Antibody Fv replacements against a Megasphaera flavodoxin family protein

The target is a flavodoxin family protein from Megasphaera, possibly a single domain of it.

Target sequence: MNAIVVYSSQTGRTKQIAQAVVSGLPEGTPCVSVDEMPKDLSGYDCVFVGFWSDKDQADPKGQEALRQIKNDNVAVFCNPS

Starting antibody Fv: VH: QVQLVQSGGEVKKPGASVKVSCKASGYTISKSIVSWVRQAPGQGLEWMGWIYRMIGREKYAQKVQGRVSMTIDTHTSTANMELRSLRSDDTAVYYCAKGPYLDMGLINSDGMDVWGQGTTVTVSS VL: DVVMTQSPLSLPVTLGQPASISCRSSQSLVDFFGNSLLSWFQQRPGQSPRRLIYKASNRASGVPDRFSGSGSGTDFTLKISRVEAEDVGVYYCMQSRRSRYTFGGGTKVEIK

Computed backbone of the complex, before any changes:
């Protein structure tokens, strides 16, 4: 089982949460910002997506990443504002 | 306390559309998955779909894909389910249900911890 | 889609006696964290469904301890240790491991 962590962060708080998430996953699990997200995620069994809350929605970059991700197994985490 | 209160029952002709509303109180509607489940007379529960407004994602059951739309109005705290091109086998009680209120969770996580009271939709000629 | 198969379809029980309901899935319900994403619901006559069990074995708030869930992967059981009159109704399992949720066909519990 291999995973990738993708985060959208403005102030670094969501990135800190993403780093904590990835530290609980197998060694070598990628942890990248939405700006560095691979175009093809089909090789991952689970995609972890972190975002910050913008007006009761995922932030705009987080939303764009979520639109691109086609994997069935997606886990989300949020920096509450 | 968390509540889901649904719109009243409806009688429709085949080919028409129906919109069932589900007003949420006691939590922020966008922060939980809202699922729609129906039950035809004398039959079991049938999942129709879910919507998760916070992440802008929804999924529909294959049987109703293309005929159903689910939306969330955050200003009125109301979930809406519209079913188009109604057939007699769409006669059912329609329920809304919410998943757990989470700031972190899985899209595929379990839910439906609070249910609406149900809305009877009758489709007849 | 994941097929959920319940047995029995109808379960007549004597008050005070145990009841056991089986649910099988066509695919493993184990998630990345090791949880089995299987829920049990009770629907009393004329009422909305009520969640009893989540993640296979966790009792929802307010659910009496005579209800217990067990199993993992593809094989799950709901048990009622001592059936009471208020336990009459239809019981459903549901998987939420895949993005399209599916219910079992239901098990009707009746008092003999």
């Amino acid at each position: 089982m291999n995973a990738i962590v993708v985060y959208s962060s403005q102030t670094g708080r969501t990135k800190q949460i993403a780093q904590a998430v990835v530290s609980g996953l197998p060694e070598g699990t990628p942890c990248v910002s939405v700006d560095e997200m691979p175009k093809d995620l089909s090789g991952y069994d689970c995609v972890f997506v972190g975002f910050w809350s913008d007006k009761d929605q995922a932030d705009p970059k987080g939303q764009e990443a979520l639109r691109q991700i086609k994997n069935d197994n997606v886990a989300v985490f949020c920096n509450p504002s | 306390q968390v509540q889901l209160v649904q719109s009243g029952g409806e009688v429709k002709k085949p080919g028409a559309s129906v919109k069932v509303s589900c007003k949420a109180s006691g939590y922020t509607i966008s922060k939980s998955i809202v699922s729609w489940v129906r039950q035809a007379p004398g039959q079991g529960l049938e999942w129709m779909g879910w919507i998760y407004r916070m992440i802008g994602r929804e999924k529909y059951a294959q049987k109703v894909q293309g005929r159903v739309s689910m939306t969330i109005d955050t200003h009125t705290s109301t979930a809406n389910m519209e079913l188009r091109s109604l057939r007699s086998d769409d006669t059912a009680v329609y329920y809304c249900a919410k998943g757990p209120y989470l700031d972190m969770g899985l899209i595929n996580s379990d839910g439906m911890d609070v249910w609406g009271q149900g809305t009877t939709v009758t489709v007849s000629s | 889609d994941v097929v959920m198969t319940q047995s029995p379809l109808s379960l007549p029980v004597t008050l005070g006696q145990p009841a056991s309901i089986s649910c099988r899935s066509s695919q493993s319900l184990v998630d990345f964290f090791g949880n089995s994403l299987l829920s049990w619901f009770q629907q009393r006559p004329g009422q909305s469904p009520r969640r009893l069990i989540y993640k296979a074995s966790n009792r929802a708030s307010g659910v009496p301890d005579r209800f217990s869930g067990s199993g993992s992967g593809t094989d799950f059981t709901l048990k009622i240790s001592r059936v009471e009159a208020e336990d009459v109704g239809v019981y459903y399992c549901m998987q939420s491991r895949r993005s399209r949720y599916t219910f079992g066909g239901g098990t009707k519990v009746e008092i003999k």

The site spans strand residues such as F48, F51 and N73 to C78, helix residues V21 and L66, and loop residues including D56, I69 and D72. Binder residues are marked HC (heavy chain) or LC (light chain), unmarked residues are the target's, and numbering is sequential along each chain. Every structure here is predicted, and each binding outcome is computed from those structures rather than measured. The baseline is the best design so far.

1. Are HC S30N, HC K31R and HC M104F tolerated without loss of affinity? Result: Yes, and predicted affinity even improves, making this the baseline. Where methionine only grazes V21, HC F104 rests against V21, F48 and F77. HC N30 keeps a hydrogen bond to the D56 backbone and adds packing, while HC R31 remains peripheral. An aromatic ring covering a hydrophobic patch is the likeliest explanation, though no replacement is tested alone.

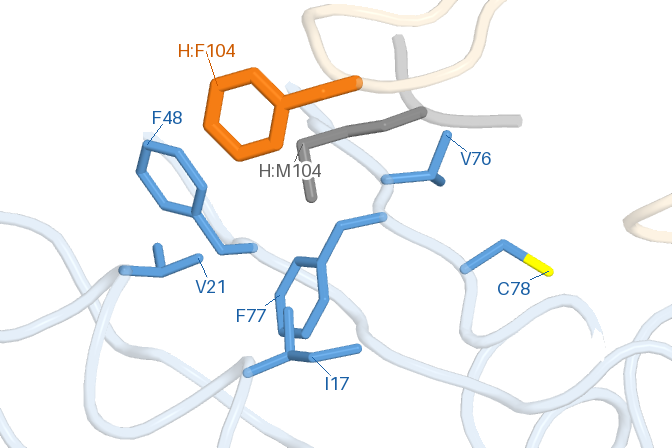
HC M104F near V21, F48 and F77, with the old side chain gray, the new one orange and target residues blue. Here and below, any dashes link polar atoms that lie close in one sampled model; some don't hold up in repeat predictions, and the text doesn't count them.

2. HC L106S with LC R97Q: good idea or bad idea for binding? Result: Neither, really. Predicted binding holds steady and the baseline stays. The small serine gives up leucine's packing against N73 and A75, and glutamine loses arginine's hydrogen bond to N73. A new backbone hydrogen bond between HC D103 and C78 may compensate.

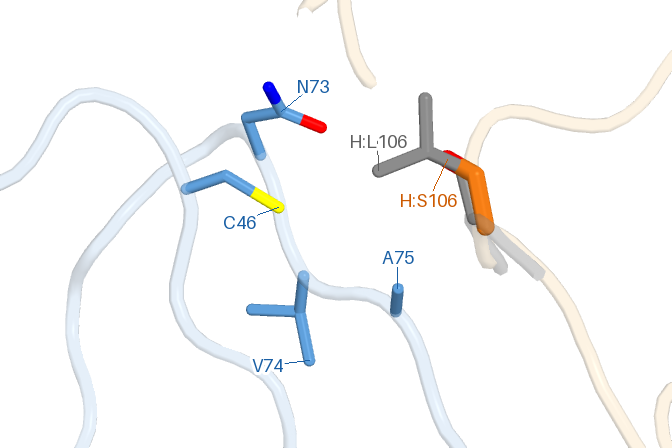
HC L106S beside N73, V74 and A75.

3. Do HC R57M and LC F32G hurt binding? Result: Yes, predicted binding suffers badly, and both are dropped. Methionine touches L66 but cannot reproduce arginine's hydrogen bonds to the L66 and I69 backbone. Glycine removes the ring lying against M1, A3, L25, C46 and F48. Either loss could be responsible, or both.

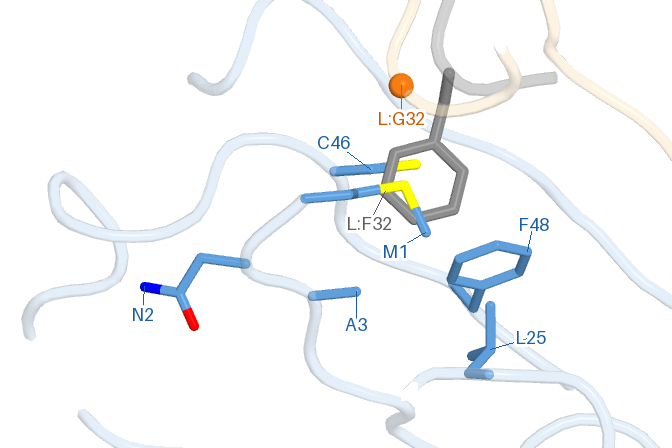
LC F32G among M1, A3, L25, C46 and F48.

4. Do HC I55V and HC L102M strengthen or weaken the complex? Result: Neither, by prediction, so the baseline stands. Valine, one carbon smaller, still reaches F51 and L66. HC M102 loses leucine's contact with V76, perhaps offset by a new salt bridge from HC R31 to D56.

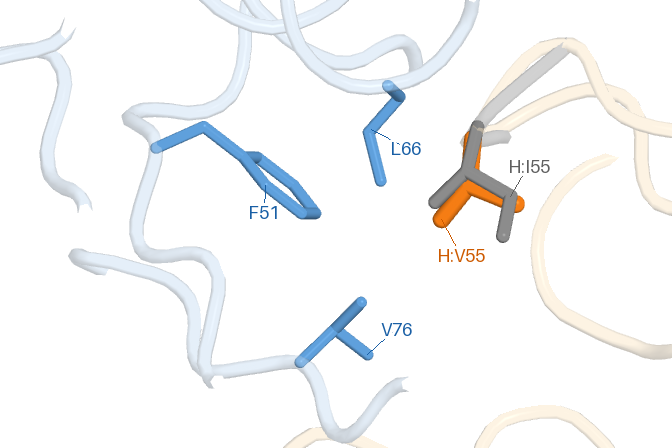
HC I55V with F51, L66 and V76.

5. Do HC M54F and HC L102F make the binder stick better? Result: No, they make predicted binding worse and are not kept. HC F54 retains the backbone hydrogen bond with A58 and extends its packing to A58 and C78, while HC F102 still meets V76. The contacts do not explain the decline.

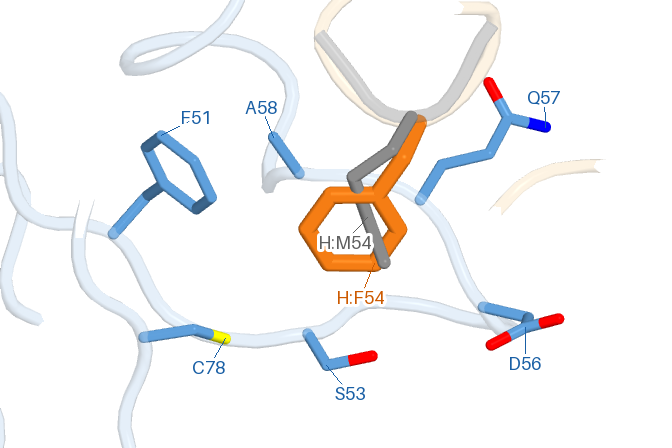
HC M54F amid F51, D56, Q57, A58 and C78.

6. Does the variant with HC T28D, HC R57M and HC L106I gain or lose affinity? Result: It loses predicted affinity and is set aside. HC D28 puts a negative charge beside D56, HC M57 forfeits the hydrogen bonds to the L66 and I69 backbone, and HC I106 only skims N73 and A75. Repulsion, lost bonds and looser packing may all contribute.

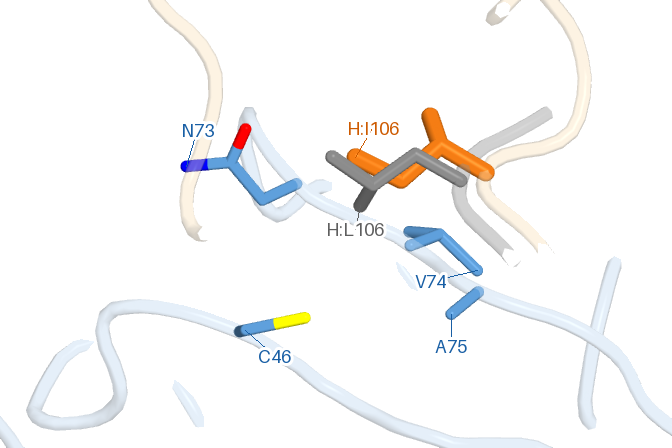
HC L106I next to N73, V74 and A75.

7. Are LC R98P and LC S99I tolerated without loss of affinity? Result: Yes, predicted affinity is about unchanged, and the baseline stays. Proline loses arginine's packing against D72, and isoleucine loses serine's hydrogen bonds to it. This suggests that these D72 contacts contribute little overall.

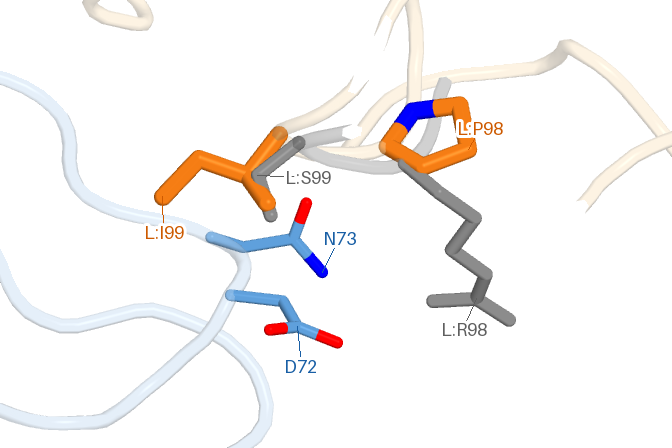
LC R98P and LC S99I near D72 and N73.

8. HC N30P with LC R98Y: good idea or bad idea? Result: Neither. Modelled binding holds steady, and the pair is not adopted. Proline still touches D56 but loses the hydrogen bond to its backbone, while tyrosine has no lasting target contact. HC R31 gains a hydrogen bond to S53 and a salt bridge with D56, possibly balancing the losses.

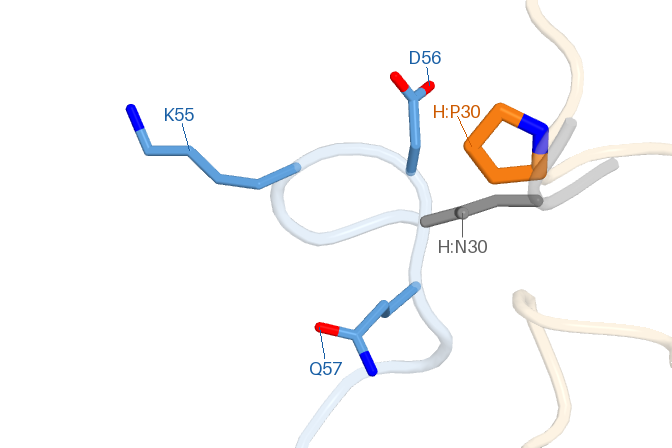
HC N30P beside K55, D56 and Q57.

9. Do LC F32Y and LC S99D hurt binding? Result: No, predicted binding is essentially unchanged, and the baseline remains. Tyrosine covers much the same patch as phenylalanine, trading L25 for D45 and N73, so either ring seems to serve. LC D99 loses the hydrogen bonds to D72, as might be expected between two acidic residues.

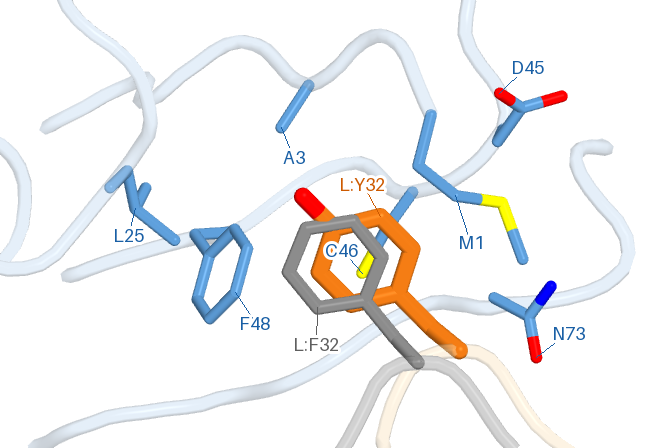
LC F32Y among M1, A3, L25, D45, C46, F48 and N73.

10. Do HC N30K and HC D103V strengthen or weaken the complex? Result: They are predicted to weaken it and are discarded. Lysine exchanges a hydrogen bond to the D56 backbone for a salt bridge with D56, and HC V103 gains a backbone hydrogen bond with C78. HC M54 loses its packing against D56, but the contacts offer no clear cause.

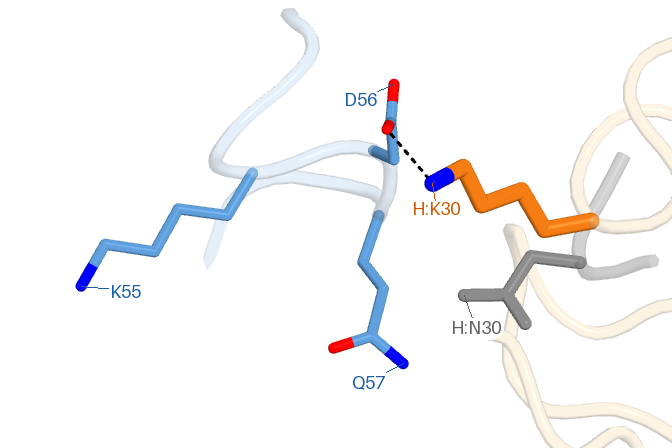
HC N30K with K55, D56 and Q57.

11. Do HC I55V and HC R57K make the binder stick better? Result: Yes, predicted binding improves, and both enter the baseline. Lysine preserves the hydrogen bonds to the L66 and I69 backbone and also lies against L66, while valine keeps F51 and L66. Lysine's amine and hydrocarbon stem plausibly suit backbone carbonyls beside a leucine, though its effect is not separated from valine's.

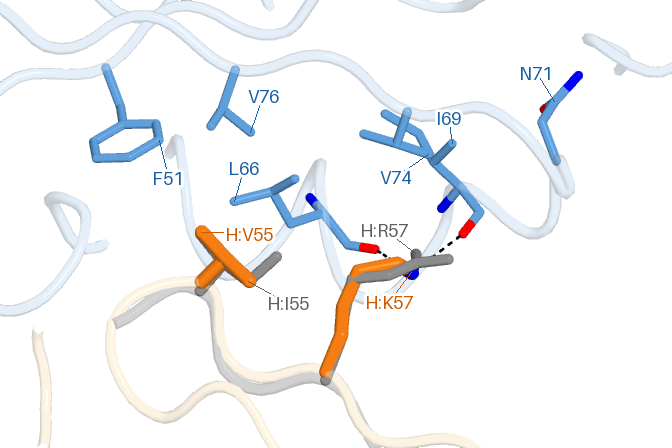
HC R57K and HC I55V near F51, L66 and I69.

12. Does the variant with HC N108H and LC R97Q gain or lose affinity? Result: It gains predicted affinity and becomes the baseline. Histidine brushes D72 and N73, where asparagine has no stable contact. Glutamine trades arginine's hydrogen bond to N73 for a similarly faint touch. Such marginal contacts leave the gain unexplained.

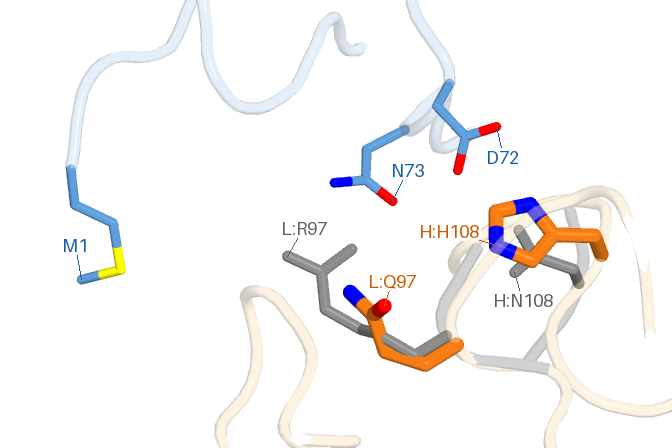
LC R97Q and HC N108H with M1, D72 and N73.

13. Are HC K57N and HC G105R tolerated without loss of affinity? Result: No, much predicted affinity is lost, and neither is kept. Asparagine, probably too short, loses all of lysine's contacts with L66 and I69. HC R105 retains glycine's backbone hydrogen bond with V76. The contacts point to HC N57, although arginine's bulk may carry its own cost.

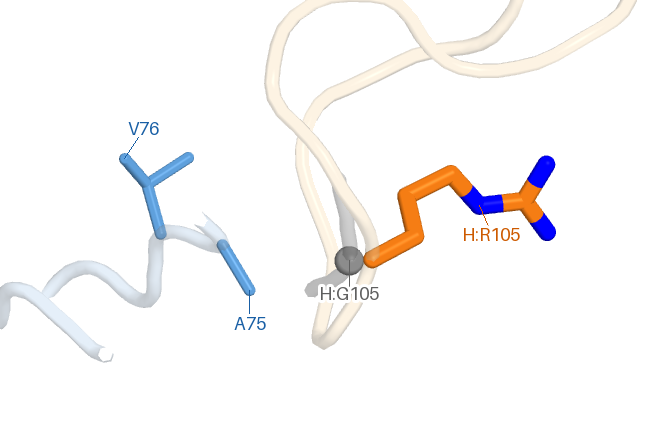
HC G105R beside A75 and V76.

14. HC T28E, HC L102I and LC F33M: good idea or bad idea? Result: Bad idea by prediction, with binding dropping sharply, so the baseline stays. Glutamate replaces threonine's packing against D56 with a nearby like charge. HC I102 loosens contact with V76, LC M33 loses F48, and neighbouring LC F32 slips off A3, L25 and C46. Repulsion and poorer hydrophobic coverage probably combine.

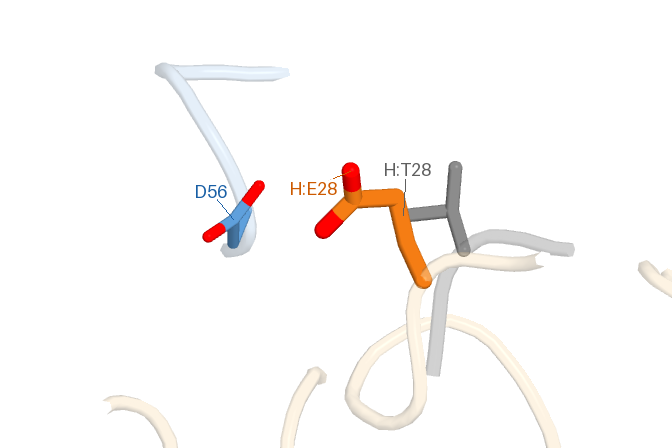
HC T28E next to D56.

15. Do HC M54I, HC I107Y and LC F32D hurt binding? Result: Yes, predicted binding is far weaker, and none is kept. HC I54 and HC Y107 preserve their predecessors' contacts. LC D32 touches M1 and hydrogen bonds to N73 but abandons A3, L25, D45, C46 and F48. Replacing a ring with a charge on this largely hydrophobic patch is the likeliest cause, though it is not isolated.

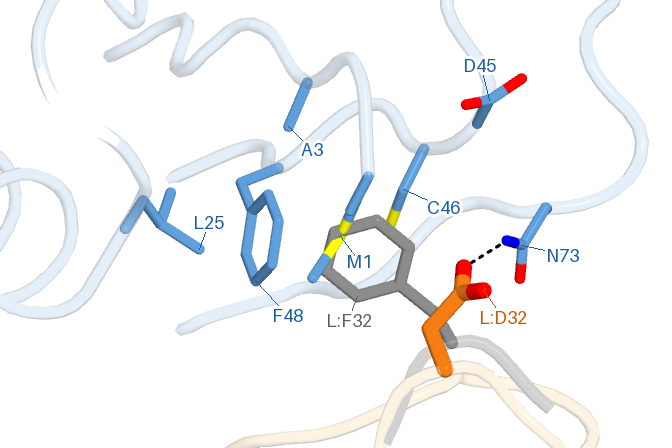
LC F32D among M1, A3, L25, D45, C46, F48 and N73.

The best design overall is variant 12, carrying HC S30N, HC K31R, HC I55V, HC R57K, HC M104F, HC N108H and LC R97Q. It is predicted to bind far better than the start, and its interface is modelled with confidence.

Final sequence: VH: QVQLVQSGGEVKKPGASVKVSCKASGYTINRSIVSWVRQAPGQGLEWMGWIYRMVGKEKYAQKVQGRVSMTIDTHTSTANMELRSLRSDDTAVYYCAKGPYLDFGLIHSDGMDVWGQGTTVTVSS VL: DVVMTQSPLSLPVTLGQPASISCRSSQSLVDFFGNSLLSWFQQRPGQSPRRLIYKASNRASGVPDRFSGSGSGTDFTLKISRVEAEDVGVYYCMQSQRSRYTFGGGTKVEIK

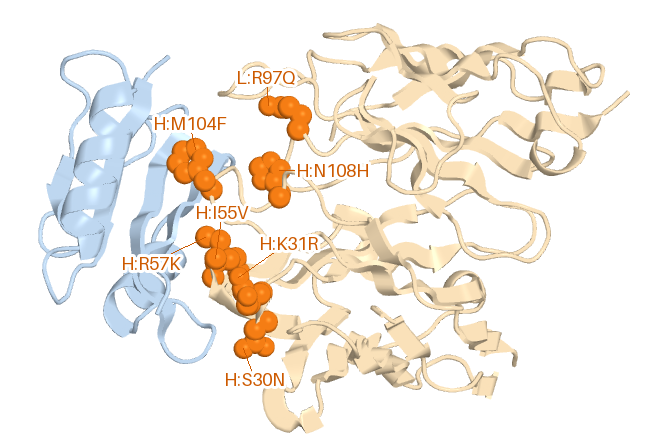
The final complex, with the target pale blue, the binder pale orange and side chains that differ from the start as orange spheres.

What does this target want from a binder? The predictions favor aromatic rings around F48: HC F104 reaching V21 and F77, phenylalanine or tyrosine at LC 32, and LC F33 alongside. They favor a long hydrogen bond donor at HC 57, lysine in the best design, for the L66 and I69 backbone. Medium or small hydrophobic side chains, HC M54 and valine or isoleucine at HC 55, cover F51, while HC G105 and HC I107 pair backbone to backbone with V76 and V74. LC 98 and LC 99, facing D72, appear more permissive.

Since replacements always come in groups, the things to avoid are inferences too. The predictions disfavor acidic residues at HC 28 beside D56, glycine or aspartate at LC 32, methionine or asparagine at HC 57, and phenylalanines at HC 54 and HC 102 together.